The target was the ADF-H domain of twinfilin from Dictyostelium discoideum.

Target sequence: SSGIPASQELISAFGSANTGDVRLIKVVIKNDELVVDQKLNVQSDFETDLELAHSVLQKDSPCYILYKKDDKSIELTGYNWIFMFFVPDNAKVREKMTYAATRGNLKRELGASHFVDEIYSSNMNDFSKKGYQQHKL

Starting minibinder: SFEEQLDELDREMDKMEDILDLILPYQAKYPGDDSMDPVAARLLEPYIVPDDLYDAIDERNGGRRGRRRRYRR

Predicted starting complex, target first:
Amino acid sequence: SSGIPASQELISAFGSANTGDVRLIKVVIKNDELVVDQKLNVQSDFETDLELAHSVLQKDSPCYILYKKDDKSIELTGYNWIFMFFVPDNAKVREKMTYAATRGNLKRELGASHFVDEIYSSNMNDFSKKGYQQHKL
Amino acid sequence: SFEEQLDELDREMDKMEDILDLILPYQAKYPGDDSMDPVAARLLEPYIVPDDLYDAIDERNGGRRGRRRRYRR
Repeated sequence: SSGIPASQELISAFGSANTGDVRLIKVVIKNDELVVDQKLNVQSDFETDLELAHSVLQKDSPCYILYKKDDKSIELTGYNWIFMFFVPDNAKVREKMTYAATRGNLKRELGASHFVDEIYSSNMNDFSKKGYQQHKL
Repeated sequence: SFEEQLDELDREMDKMEDILDLILPYQAKYPGDDSMDPVAARLLEPYIVPDDLYDAIDERNGGRRGRRRRYRR
């Protein structure tokens, strides 16, 4: 791993979102730490809400999106989540490397069993109802 | 010279980007597999590059470093 830890703020935000009205949490690396950049609330069903990601994605910068589905976990308290990894083609190489190396640690620190699906994309349009339906095929 | 140092770093960054082009699709195809995470971390570790050199390379390339290796289109 890269040695970049999740901040206490991020761990707390994810725990709260798992039982609250949060739809997505944008996570970025700042000062060698995984931090919450933005949170957006549930507006509609999880497929329709996917387009909310467009308001938080930066076309030149990688990020992770912790995305809450509408179905509850069978084995854990709370909901099932999708782990999203956005790495745009024009991001700096150092950022691409750092985020690729940190992906696994983020999932482990939050609890990998929460994430029932994972989406990697360099294209903002893949974070939409149509993009998700294509991913499932 | 400074220009020679930038040329050499640019070539190293191209190699790193080529490796990332293999790692990122692999991680997407096998999302539960974290075996490539140490490979990505190792790319950072042996060749720590000061931020000002990264910035100089990006400015020389017009901010197109990430776009030099286009594998989608």

All structures and effects on binding described here came from computation, not experiment.

The first step, Q27W/A41M/Y54A, ranked as poorly as the starting design. It altered one residue in each of the binder's three helices, but neither sequence could be placed reliably on the target, so there were no contacts to compare. The starting design remained the current lead.

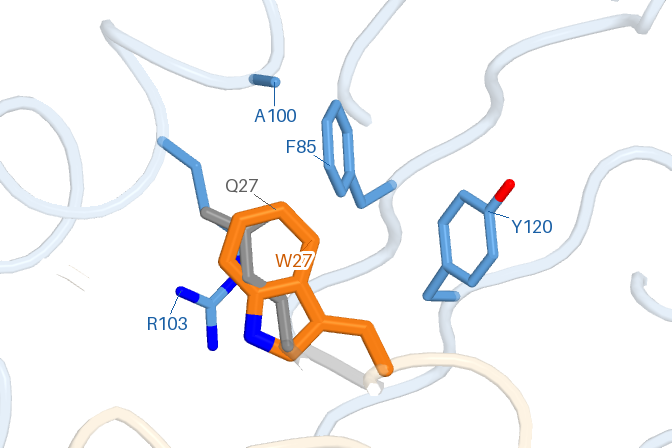
Q27W is shown with target F85, A100, R103 and Y120, the old side chain in gray, the new in orange and the target residues in blue. The close-ups each come from a single predicted structure, whose polar contacts are dashed; some don't hold up in repeat predictions, and the text doesn't count them.

A41M/R65Y/R67Y left the ranking equally poor. A methionine in helix 2 and two tyrosines in place of arginines in the binder's tail still produced no dependable binding mode.

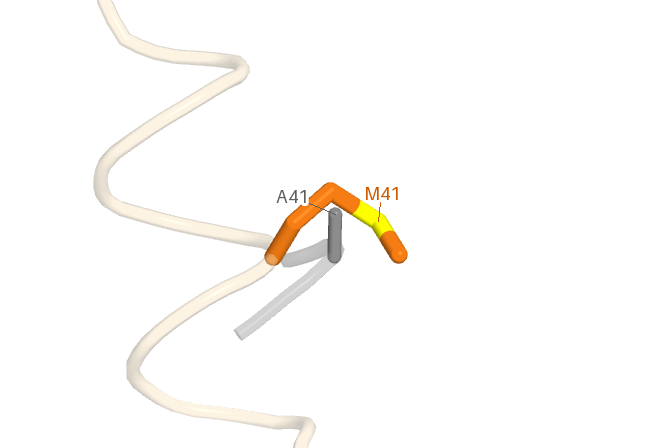
A41M is shown with the old binder laid onto the new pose and no target residue near enough to draw.

M16L/E17D was favored by the calculation and became the current lead. The binder now had a defined position, with helix 1 against a target helix. Binder L16 rested on target M97, while D17 touched target V93 and formed a salt bridge with target K96. The shorter side chains may have let the helices fit more closely, although neither change was tested alone.

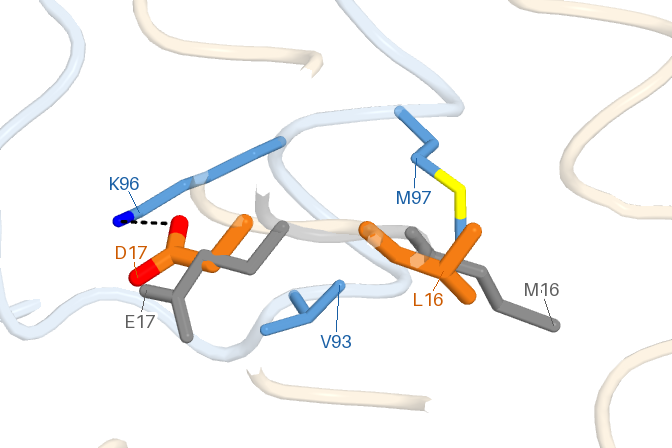
M16L and E17D appear beside target V93, K96 and M97.

L16M/D17E/P25A ranked worse. It undid the previous step and replaced a helix 1 proline that had lain against target Y120, and the binder's placement became uncertain again. The reversal could have accounted for this by itself, so little was learned about P25A.

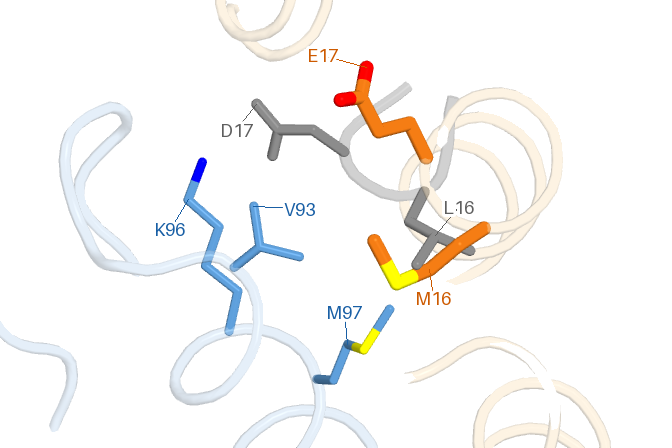
L16M and D17E are drawn with target V93, K96 and M97.

With L20S/P31Q/D37E, the design was expected to be a much weaker binder. In the current lead, L20 of helix 1 covered target K96 and M97, and the loop residue P31 touched target E118 while its backbone hydrogen-bonded to target K107. D37, in binder helix 2, paired with target R103 and hydrogen-bonded to the backbone of target G104. No reliable complex remained after the changes. Lost hydrophobic cover, a looser loop or an overlong acid could each have contributed.

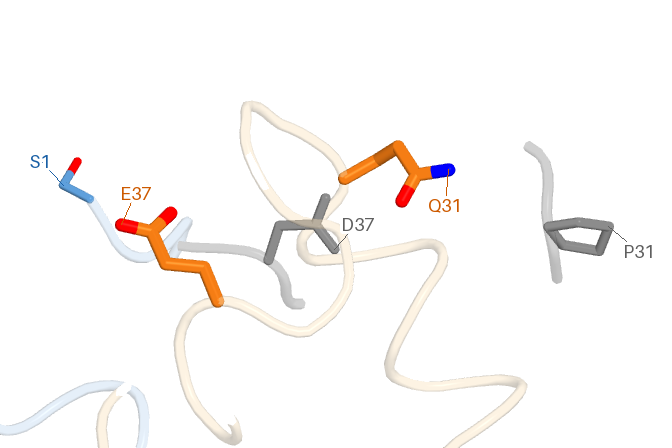
D37E and P31Q are shown with target S1, the old binder laid onto the new pose.

The calculation disfavored D10E/Y54E/D58N. Binder Y54, in helix 3, had leaned on target R94 and M97, whereas D58 only grazed target K92 and D10 had no lasting partner. The variant could not be positioned with confidence. Y54 had the most contact to lose, but this step could not show which change was responsible.

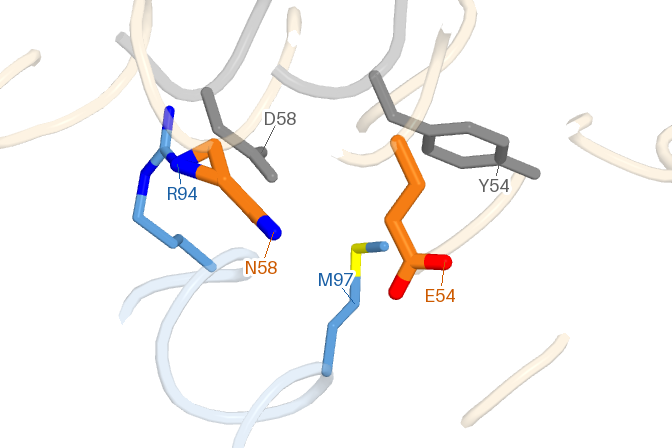
Y54E and D58N appear with target R94 and M97, the old binder overlaid on the new pose.

Y47L/Y54E/N61R/Y71W ranked far better, and all four changes were carried forward. Binder Y47, at the end of helix 2, had made no stable contact, but L47 lay against target R94 and hydrogen-bonded to it through the binder backbone. E54 traded the tyrosine's packing for a salbridge with the same arginine. Binder R61 merely brushed target V93, and position 71 stayed out of contact. Elsewhere, binder A40 gained target M97, Q27 and P31 replaced L24 and P25 on target Y120, and L24 also left target A100.

Offering R94 both a nonpolar neighbor and a countercharge plausibly explained the gain. Y54E had also been part of the preceding, disfavored step, so any benefit from it appeared to depend on the accompanying changes.

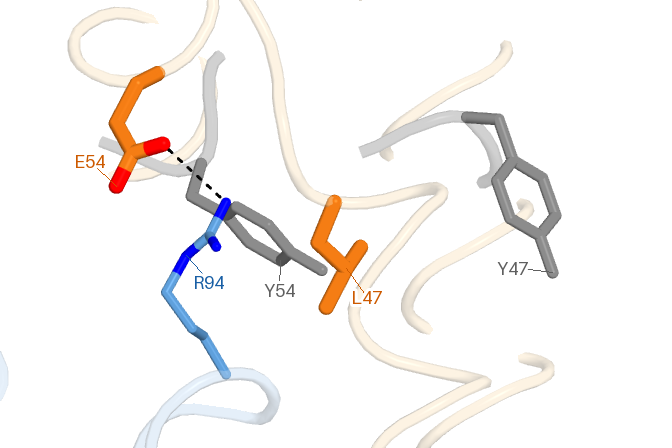
Y54E and Y47L are drawn with target R94, the old binder laid onto the new pose.

M13L/D17E/L47Y was strongly disfavored. Binder L13 made fuller contact with target V93 than the methionine had, but E17 lost the salt bridge to target K96, and Y47 no longer engaged target R94. The binder shifted, gaining contacts with target S1 and S2 while giving up others with target R103, K107 and Y120. This supported aspartate at 17 and leucine at 47 without separating their contributions.

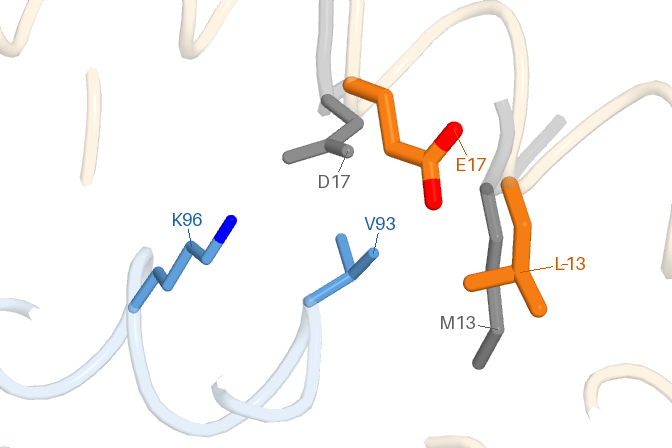
D17E and M13L are shown beside target V93 and K96.

Q27W/A28H/D37H/A41Y ranked far worse. Binder Q27 had hydrogen-bonded to the backbone of target A100 while nestling among target A100, R103 and Y120. Binder A28 and A41 had touched target Y120 and S1 respectively, and D37 had held target R103 and G104. With ring-bearing side chains at all four positions, no credible placement emerged, perhaps because they crowded a close fit and removed a charge partner of R103.

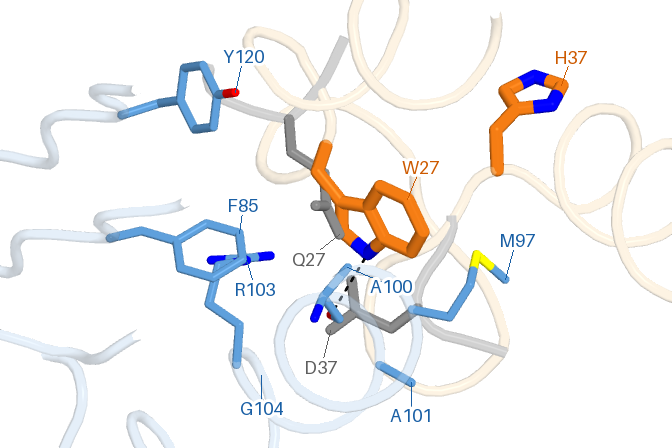
Q27W and D37H appear among target residues including A100, R103, G104 and Y120.

A much weaker binder was also expected from L47M/I48D/A56I. Binder L47 had engaged target R94, the adjacent loop residue I48 had only skimmed it, and A56 in helix 3 had no regular target contact. The variant lacked a well-defined binding mode. A disturbed fit around R94 was a reasonable inference, although the bulkier I56 might instead have affected the binder's own fold.

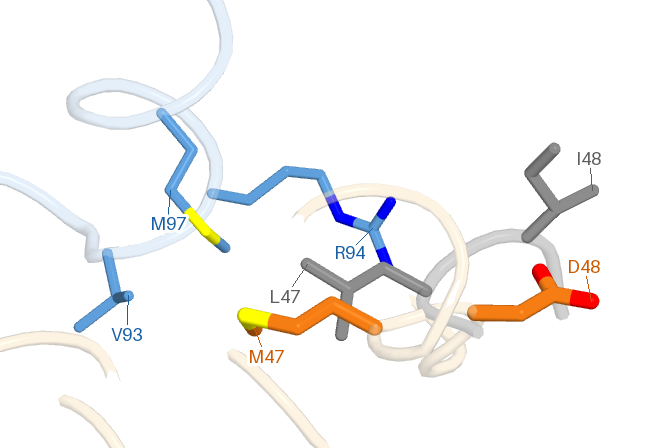
L47M and I48D are drawn with target V93, R94 and M97.

E12R/P38R/D58N ranked slightly better and became the current lead. Neither new arginine contacted the target steadily, and N58 reduced a salt bridge with target K92 to a glancing touch. Binder L24 returned to target Y120 in place of Q27 and P31, binder R65 reached target N90, and binder D34 lost a salt bridge to target R103. These mixed contacts did not clearly explain the small gain.

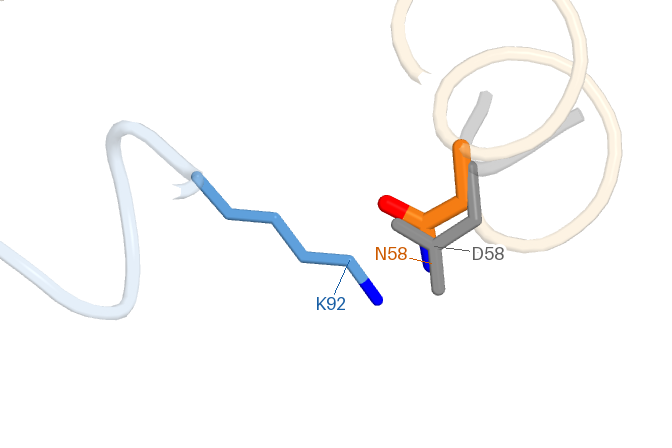
D58N is shown next to target K92.

P25G/I48D made essentially no difference to the ranking and was not kept. Binder D48 formed a salt bridge with target R94, G25 gave up the proline's faint contact with target Y120, and Q27 and P31 again replaced L24 on that tyrosine. A further acid may have added little where binder E54 already served R94, or the two changes may have offset each other. Either way, I48D was tolerated here, making it a less likely sole cause of the earlier loss with L47M/I48D/A56I.

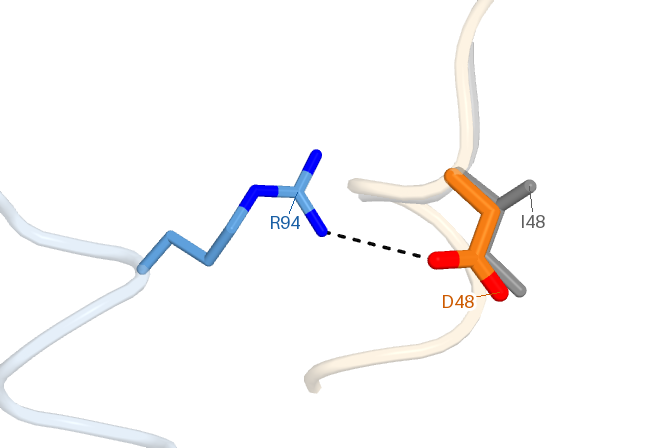
I48D appears alongside target R94.

The calculation slightly disfavored I23V/D34Q. Binder V23 kept a marginal contact with target A100 but no longer reached target M97. Q34, in helix 2, lay against target G104 and replaced the salt bridge to target R108 with a hydrogen bond. The binder's tail gained contacts with target D89, but Q27 and L47 lost their packing on target R103 and R94, and P31 lost its bond to target K107. A neutral amide may have suited this basic patch a little less than an acid.

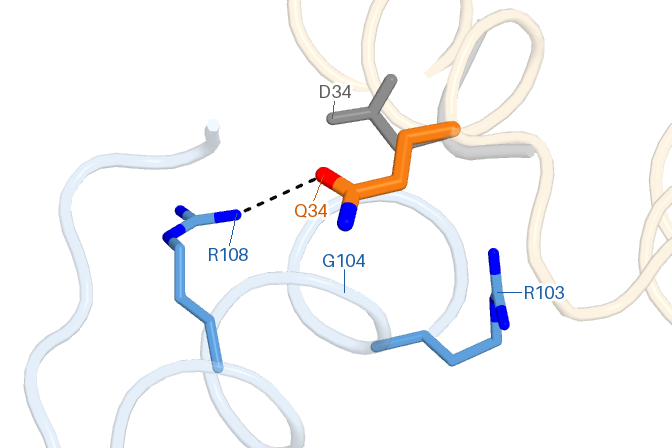
D34Q is drawn with target R103, G104 and R108.

D17L/P31W/L43K was expected to be a far weaker binder. It removed the acid paired with target K96, replaced the proline whose backbone bonded to target R103 and K107, and put a charge where binder L43 had covered target M97. Any of these could have explained why the binder no longer settled in a reliable position.

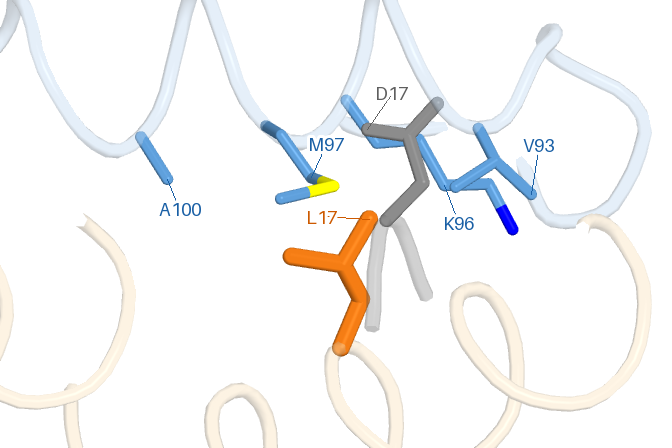
D17L is shown with target V93, K96, M97 and A100, the old binder laid onto the new pose.

P31H/D37T ranked far worse. Both original residues had engaged target R103, P31 through its backbone and D37 through its charge, and without them the placement was again uncertain. Histidine lacks proline's backbone restraint and threonine cannot form a salt bridge, so the hold on this basic patch had probably been undermined.

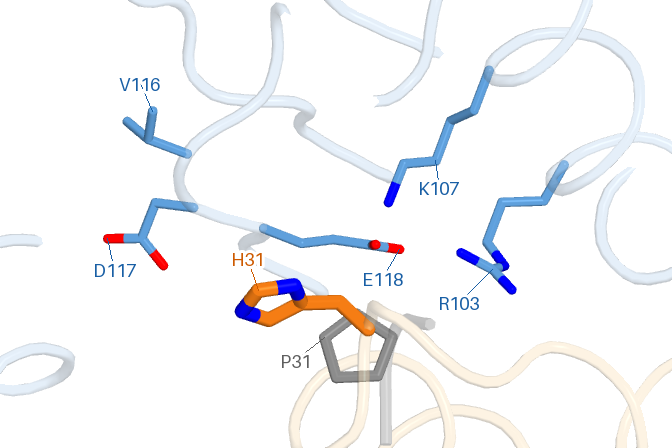
P31H appears with target R103, K107, V116, D117 and E118.

The best design overall carried E12R/M16L/E17D/P38R/Y47L/Y54E/D58N/N61R/Y71W. It ranked far better than the start and had a confidently predicted interface.

Final sequence: SFEEQLDELDRRMDKLDDILDLILPYQAKYPGDDSMDRVAARLLEPLIVPDDLEDAINERRGGRRGRRRRWRR

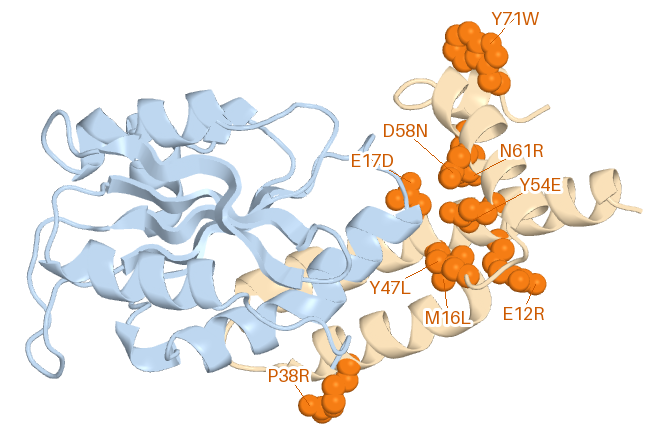
The final complex is shown with the target in pale blue, the binder in pale orange and the side chains that differ from the start as orange spheres.

The predictions favored a binder that covered the target helix around V93, M97 and A100 with aliphatic side chains and met the surrounding basic residues with acids. Binder L16, L20, A40, L43 and L44 enclosed target M97, M13 covered target V93, and L24 lay on target F85, V87 and Y120. Around this core, binder D17 paired with target K96, D37 with target R103 and D34 with target R108, while L47 and E54 shared target R94. Binder Q27 bonded to the backbone of target A100, and the loop at P31 offered its own backbone to target R103 and K107.

The calculation disfavored designs that lengthened or neutralized the aspartates at binder positions 17 and 37, replaced P31 or L47, put polar residues at 20 or 43, or placed bulky rings at 27, 28 and 41. A further acid beside target R94 brought no net predicted benefit. Because every step combined changes, these preferences were better supported for groups of residues than for any single position.